The target was the Peptidase S74 domain of the capsule K3-specific Depolymerase 1 from Klebsiella phage KP32.

Target sequence: SDSRKKSFIKPIDEALLDAWETIPFSQWKLNDSVAEKGSEARWHVGYIAQKVEESLQAFGLNAGDYGLITIGDDGFMLRMEECLVVEAAMIRRKLGLTYK

Starting nanobody: QVQLVESGGGMVQPGGSLRLSCAASGFTFGIYPMSWVRRAPGKGPEWVSTIISGNGITSYADSVKGRFTISRDNAKNTLYLQMNSLKPEDTALYYCARTIKKDGRFYFEHWGQGTQVTVSS

In silico complex, binder last:
């Protein structure tokens, strides 16, 4: 990403990484798939957006301040690529690797 | 619907031990930092200890370090406080508190009715 297009460049907030450690992974079936396919509907894995928001709130953060959560036509949506960057930074920090 | 129910209090002589429990329901327990806060007769609330779930980091008030151990079992939605070497000044109503950590400070959003601990000879 081109730095000339960006302002307020800083390391990822430590509080965001702290919060991220508490977010549970889940698996689910989509309601529309269950309605169409019944027991043939497949499992998905990932984060539940409301749990991401709840964790940030527990650490004094407002999820609306971050682009990793957006409101779409079907409700809350996560930008999974940003979520995975936060996950990776949190893991690097835990392992004592470069994350800033 | 958030419920925190403390138990395990009682009367004990100086030097004794007690283990407090706090049963949590109505929220995703593993997400939140959790704390014990106590209130001695005629005094305001005093923070005792906090445990942060994601990394197991614990912190304690100076007055209880080395004597009290906070722990949690996220599978059972339960917070614990092991209190050893109890002193008369530990006499208080002990509350389990759901906690927000912000700007290096702990804020207590919700707590239960408390469990009484009385240390006297």
């Amino acid at each position: 990403s081109d730095s000339r297009k960006k302002s307020f460049i800083k390391p990822i907030d430590e509080a965001l990484l702290d919060a991220w450690e508490t977010i549970p992974f889940s698996q689910w079936k989509l309601n529309d798939s269950v309605a169409e396919k019944g027991s043939e509907a497949r499992w998905h894995v990932g984060y539940i957006a409301q749990k991401v928001e709840e964790s940030l709130q527990a650490f004094g953060l407002n999820a609306g301040d971050y682009g990793l959560i957006t409101i779409g036509d079907d409700g809350f949506m996560l930008r999974m690529e940003e979520c995975l960057v936060v996950e990776a930074a949190m893991i690097r920090r835990k392992l004592g690797l470069t994350y800033k | 619907q958030v419920q925190l129910v403390e138990s395990g209090g009682g009367m004990v002589q100086p030097g004794g031990s007690l283990r407090l429990s706090c049963a949590a329901s109505g929220f995703t327990f593993g997400i939140y930092p959790m704390s014990w806060v106590r209130r001695a007769p005629g005094k305001g609330p005093e923070w005792v200890s906090t445990i942060i779930s994601g990394n197991g980091i614990t912190s304690y008030a100076d007055s209880v370090k080395g004597r009290f151990t906070i722990s949690r079992d996220n599978a059972k939605n339960t917070l614990y406080l092991q209190m050893n070497s109890l002193k008369p000044e530990d006499t208080a109503l002990y509350y389990c508190a759901r906690t927000i950590k912000k700007d290096g400070r702990f804020y207590f959003e919700h707590w239960g009715q408390g469990t009484q601990v009385t240390v006297s000879s």

All structures and effects on binding here were a model's predictions, presumably sensible guesses, and none was measured.

The first mutant carried N55S in CDR2, numbering sequentially along the chain. The binder's N55 had only grazed the target's K94. The result was a predicted loss, and the starting design stayed. The mutant could not be placed reliably on the target, which so faint a contact hardly explained.

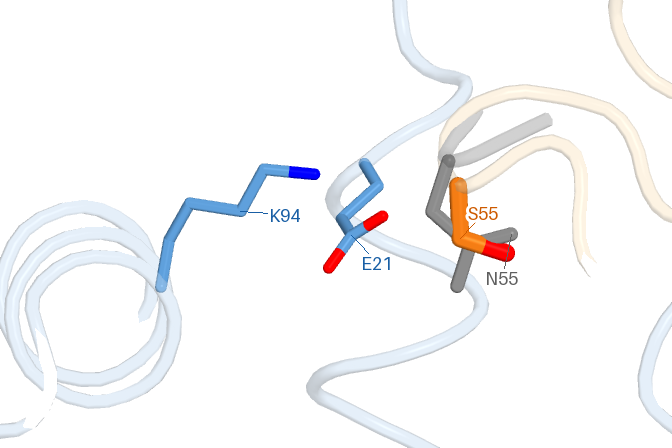
N55S with target E21 and K94, showing the old side chain in gray, the new in orange and target residues in blue. Dashes in these pictures mark polar contacts in a single prediction; some don't hold up in repeat predictions, and the text doesn't count them.

Next came I52M, also in CDR2, where isoleucine had rested against the target's F59. This was inferior by the score, with no dependable binding position. A flexible methionine may have fitted the aromatic ring less well than a compact, branched side chain.

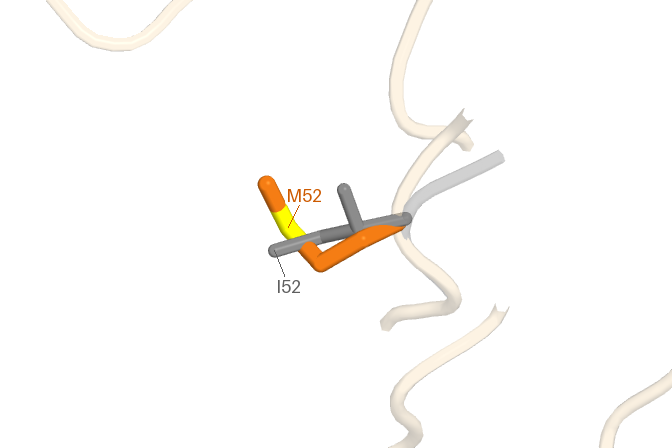
I52M, with the old binder overlaid on the new pose.

K101L changed a CDR3 lysine whose backbone had hydrogen-bonded to that of the target's A58. It was predicted to be harmful, and the docking became uncertain. Leucine could in principle make the same bond, so that contact did not explain the loss.

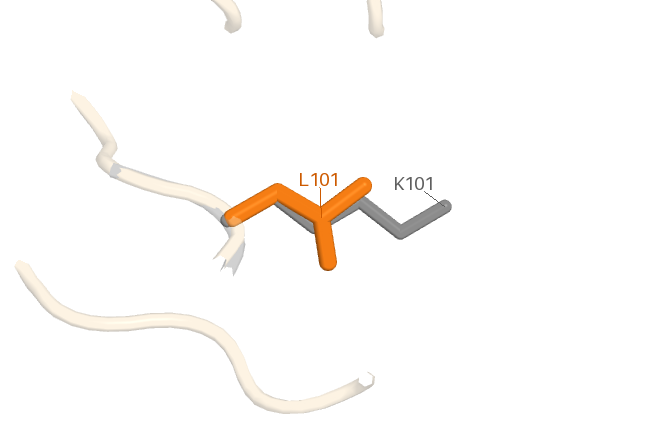
K101L, with the old binder overlaid on the new pose.

In CDR1, T28E replaced a threonine that had brushed the target's K51 and E54. The modelled interface deteriorated, leaving no trustworthy contacts. A negative charge might have attracted K51, but perhaps sat badly beside E54.

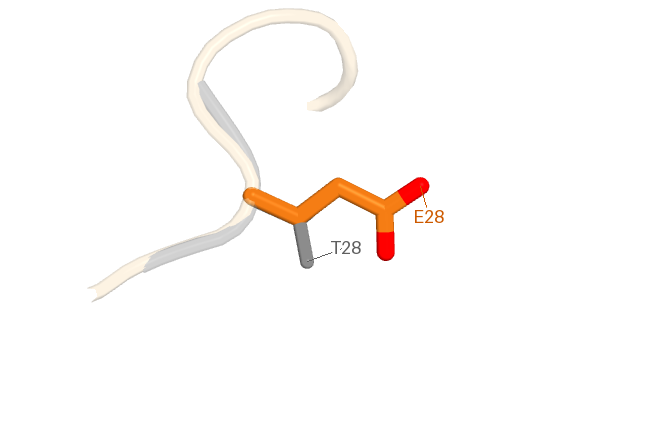
T28E, with the old and new binders superimposed.

T28D put a shorter acid near the same two target residues. This too was a predicted loss with an unsettled pose, suggesting that charge, or the removal of threonine, mattered more than length.

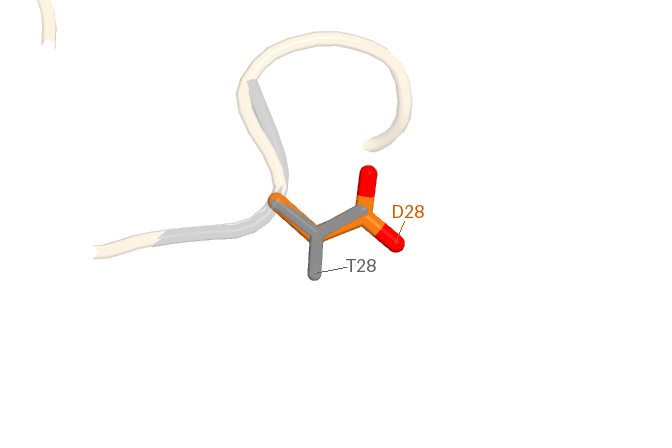
T28D, with the old and new binders superimposed.

G30S+I52F+G54W spanned CDR1 and CDR2. G30 had skimmed the target's T22, I52 had met its F59, and G54 had lacked a regular partner. The mutant was inferior to the starting design by the score and had no clear placement. Added bulk or lost glycine flexibility could have been responsible, but the edits were not separated.

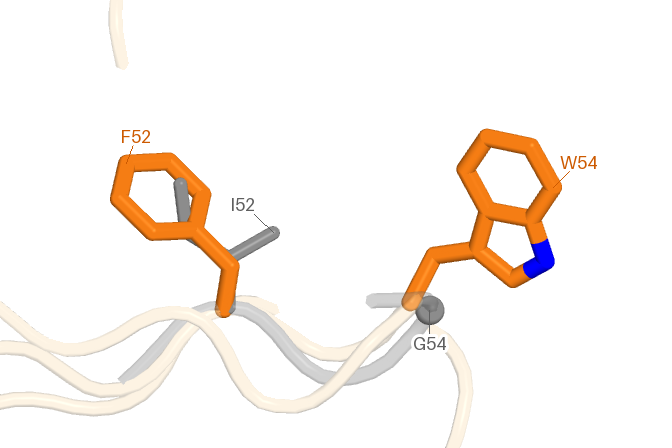
I52F and G54W, with the old binder overlaid on the new pose.

Y32W+S53Y+R105K made an edit in each CDR. Y32 had hydrogen-bonded to the target's E54 and lain against E54 and A58, while S53 and R105 had made no lasting contact. The result was a large predicted gain, and this became the best design so far.

W32 kept the tyrosine's contacts and also reached the target's Q57. Y53 hydrogen-bonded to the backbone of the target's D18 and nestled against D18, E21, T22 and F59, whereas K105 found no steady partner. Elsewhere, the binder's T28 gained a backbone hydrogen bond to E54, its K101 met F59, and its I100 left A58. The larger aromatics probably anchored two loops across the target's helices, though this mutant alone could not divide the credit.

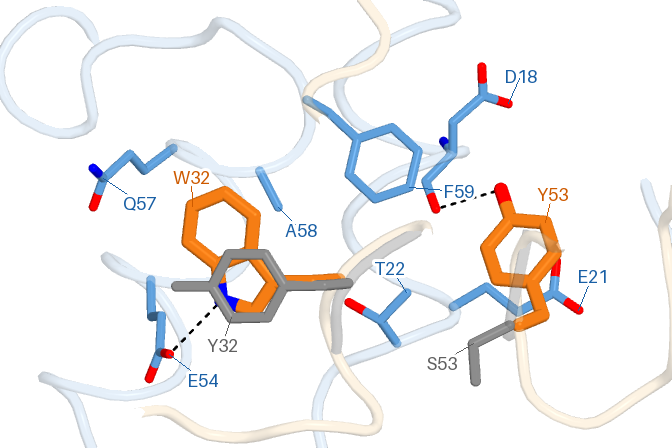
Y32W and S53Y with target D18, E21, T22, E54, Q57, A58 and F59.

On that background, W32F+Y53S+K101Y altered the tryptophan against the target's E54, Q57 and A58, the tyrosine reaching its D18, and the lysine beside its A58 and F59. The modelled interface deteriorated sharply, and no convincing pose remained. Phenylalanine lacks a side-chain hydrogen-bond donor and serine covers little surface, so either may have contributed, as may K101Y.

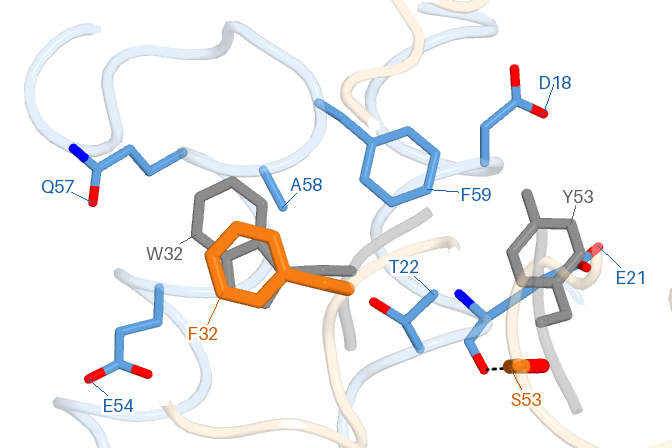
Y53S and W32F with target D18, E21, T22, E54, Q57, A58 and F59.

N55S was then tried in the best design so far, where N55 lightly touched the target's E21 and K94. It was predicted to be harmless but brought no clear gain and was not kept. Serine made no steady contact, suggesting that those touches were dispensable here.

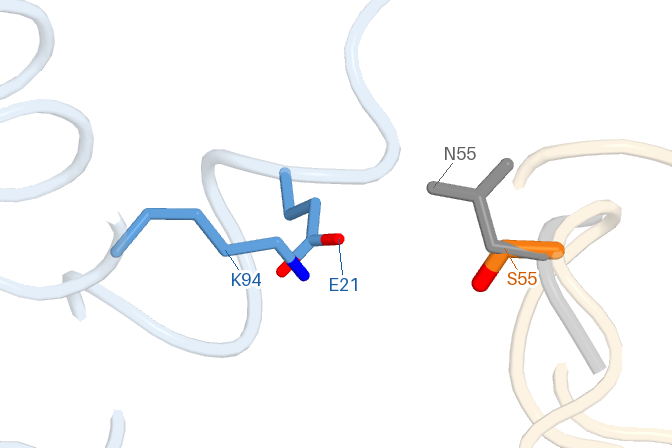
N55S with target E21 and K94.

T28N+R98T+T99I followed. T28 by now hydrogen-bonded to the target's K51 and E54, while R98 and T99 in CDR3 just reached its Q57 and A58, respectively. This was a large predicted loss, with the binder's position in doubt. Disturbed bonds at position 28 or a reshaped base of CDR3 were both plausible causes.

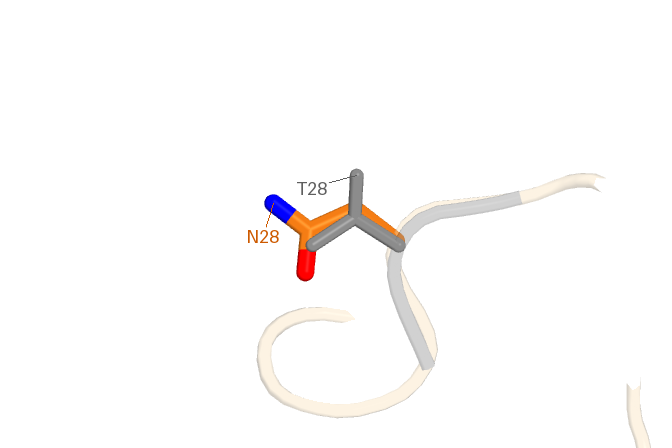
T28N, with the old binder overlaid on the new pose.

K102L replaced the CDR3 lysine lying against G60 in a target loop. The mutant was far inferior by the score and lacked a reliable pose. The site may have suited a flexible chain with a charged, water-exposed tip, although the contact itself showed no need for charge.

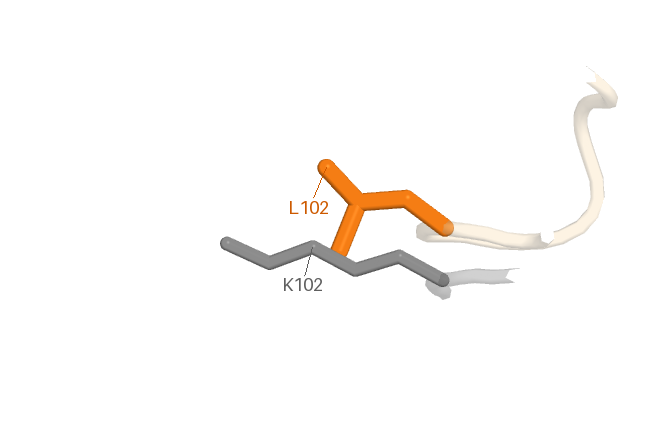
K102L, with the old and new binders superimposed.

W32Y restored the original residue where tryptophan had bonded to the target's E54 and covered Q57 and A58. It was predicted to be very harmful, and the docking lost its definition. This single edit isolated the importance of W32, since Y53 was still present. The broader indole ring probably fitted this helix better than tyrosine did.

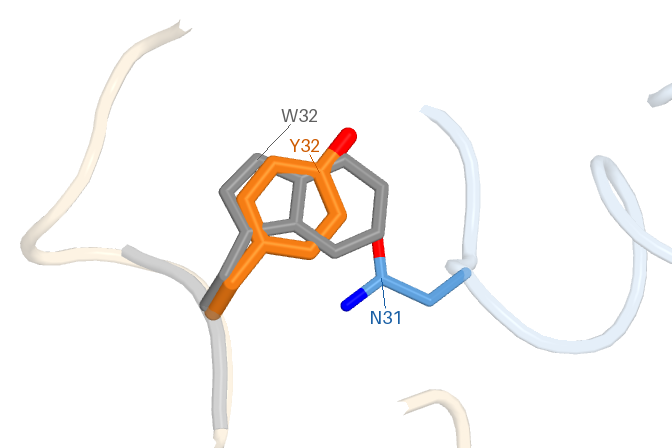
W32Y with target N31, the old binder overlaid on the new pose.

P33F changed the CDR1 proline that had leaned on the target's F59. The modelled interface deteriorated greatly, with no credible arrangement left. Proline likely held the loop in shape next to W32, and phenylalanine may also have been too large.

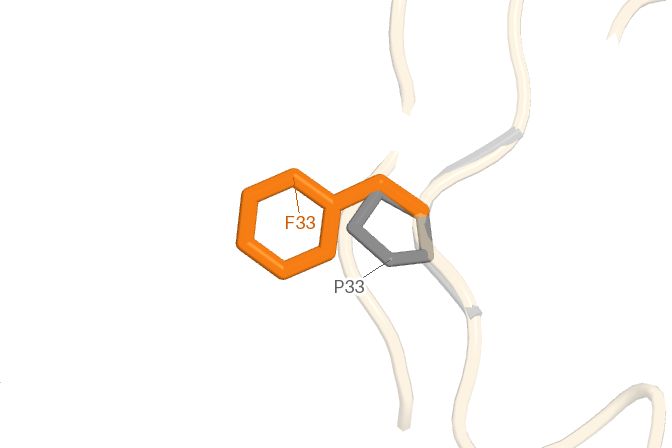
P33F, with the old and new binders superimposed.

I31F altered a CDR1 residue seated among the target's T22, P24, K51, E54 and S55. A large predicted loss followed, and the new contacts could not be trusted. Such a well-surrounded site presumably had room for isoleucine but not for a rigid ring.

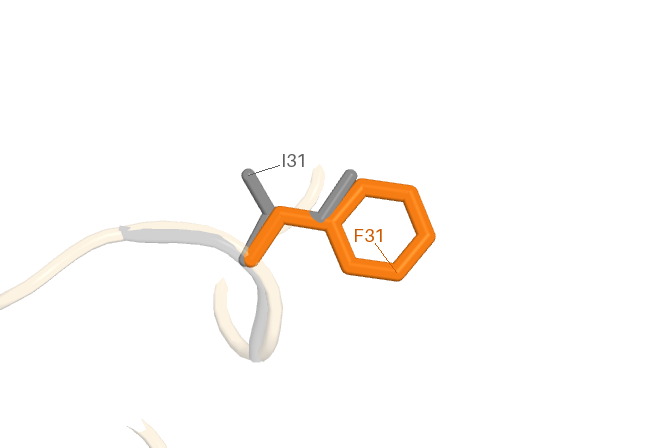
I31F, with the old binder overlaid on the new pose.

W32K+Y53K+K102N exchanged both aromatics lying on the target's helices, along with the lysine at its G60. This was far inferior by the score, and no definite pose emerged. Although the target's D18, E21 and E54 were acidic, positive charges apparently could not stand in for the rings, with the caveat that K102N may have shared the blame.

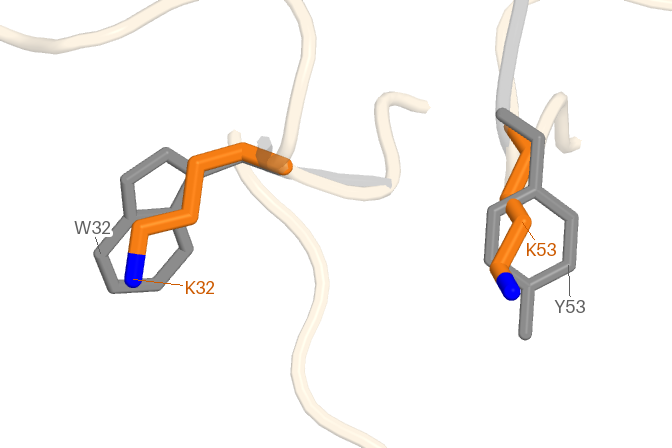
Y53K and W32K, with the old and new binders superimposed.

I57S changed a CDR2 residue that had no consistent contact with the target. It was predicted to be helpful and was carried forward. Serine made no such contact either, so the contacts did not account for the gain. An indirect effect on the loop bearing Y53 was one possibility.

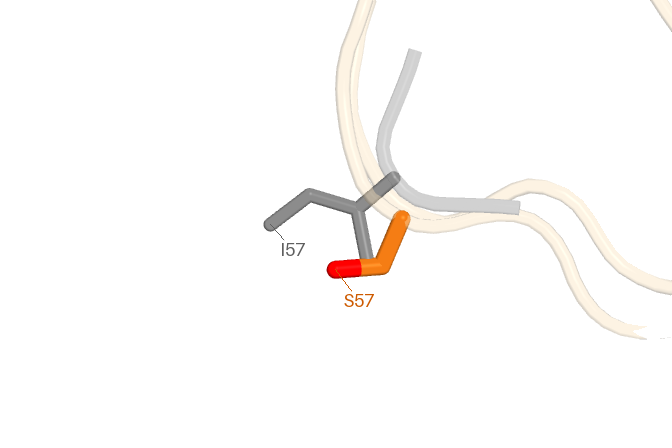
I57S, with no target residue near enough to draw.

W32Y+Y53S+N55S reverted the residues bonded to the target's E54 and D18 and changed N55, now without a steady partner. The outcome was a large predicted loss, with an ill-defined complex. That agreed with W32Y alone, and S57 evidently did not compensate.

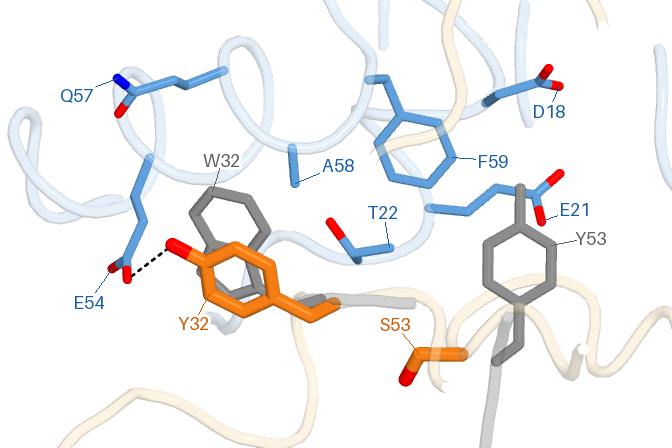
W32Y and Y53S with target D18, E21, T22, E54, Q57, A58 and F59.

N55S was next made by itself in the design carrying S57, where N55 had no persistent contact. The mutant was slightly superior by the score and became the best design so far. S55 also lacked a partner, leaving the small gain unexplained. The same edit had thus been predicted harmful, neutral and mildly helpful, depending on its background.

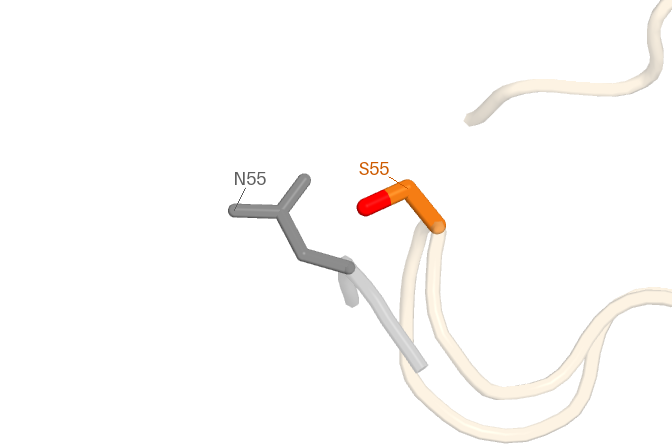
N55S, with no target residue near enough to draw.

F29D+W32F+K101R involved CDR1 and CDR3. F29 had made no regular target contact, and W32 had lain on E54, Q57 and A58. K101 by now formed a salt bridge with the target's D18, besides meeting A58 and F59. The modelled interface deteriorated severely, and the binder had no secure placement. Losing the indole was a likely cause, but a charge at the usually buried position 29, or the bulkier arginine, could also have mattered.

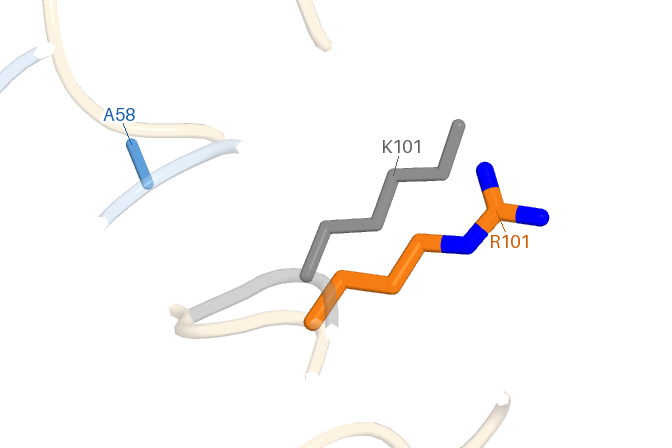
K101R with target A58, the old binder overlaid on the new pose.

The best design overall carried Y32W+S53Y+N55S+I57S+R105K. It was far superior to the start by the score, and its interface was predicted with confidence.

Final sequence: QVQLVESGGGMVQPGGSLRLSCAASGFTFGIWPMSWVRRAPGKGPEWVSTIIYGSGSTSYADSVKGRFTISRDNAKNTLYLQMNSLKPEDTALYYCARTIKKDGKFYFEHWGQGTQVTVSS

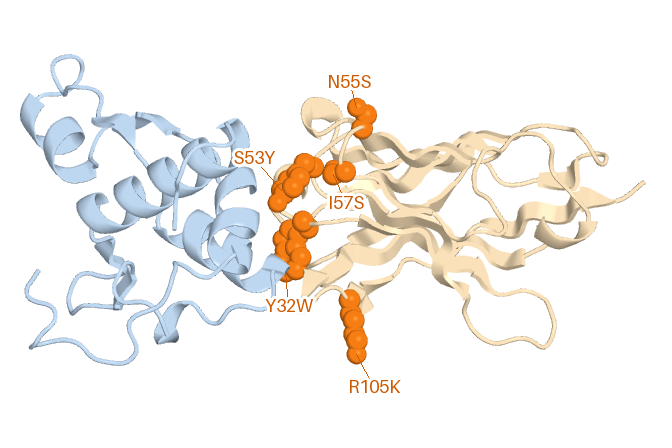
The final complex, with the target pale blue, the binder pale orange and the side chains that differ from the start as orange spheres.

Taken together, the predictions favored a binder that covered the target's helical surface at D18 to T22 and K51 to F59 with aromatics able to hydrogen-bond. The clearest preference was for tryptophan at binder position 32, against the target's E54, Q57 and A58. Tyrosine at 53 spanned both helical stretches, although it was never tested alone.

Around these, the predictions favored threonine at 28 for bonds to the target's K51 and E54, a snug isoleucine at 31, and proline at 33 with isoleucine at 52 against its F59. They also favored keeping lysine at 101, which met the target's D18, A58 and F59, and at 102, beside its G60. Serines at 57 and, slightly, 55 helped in the final background without steady contacts. The changes to avoid were acids at 28, phenylalanine at 31 or 33, a smaller ring at 32, methionine at 52, and leucine at 101 or 102.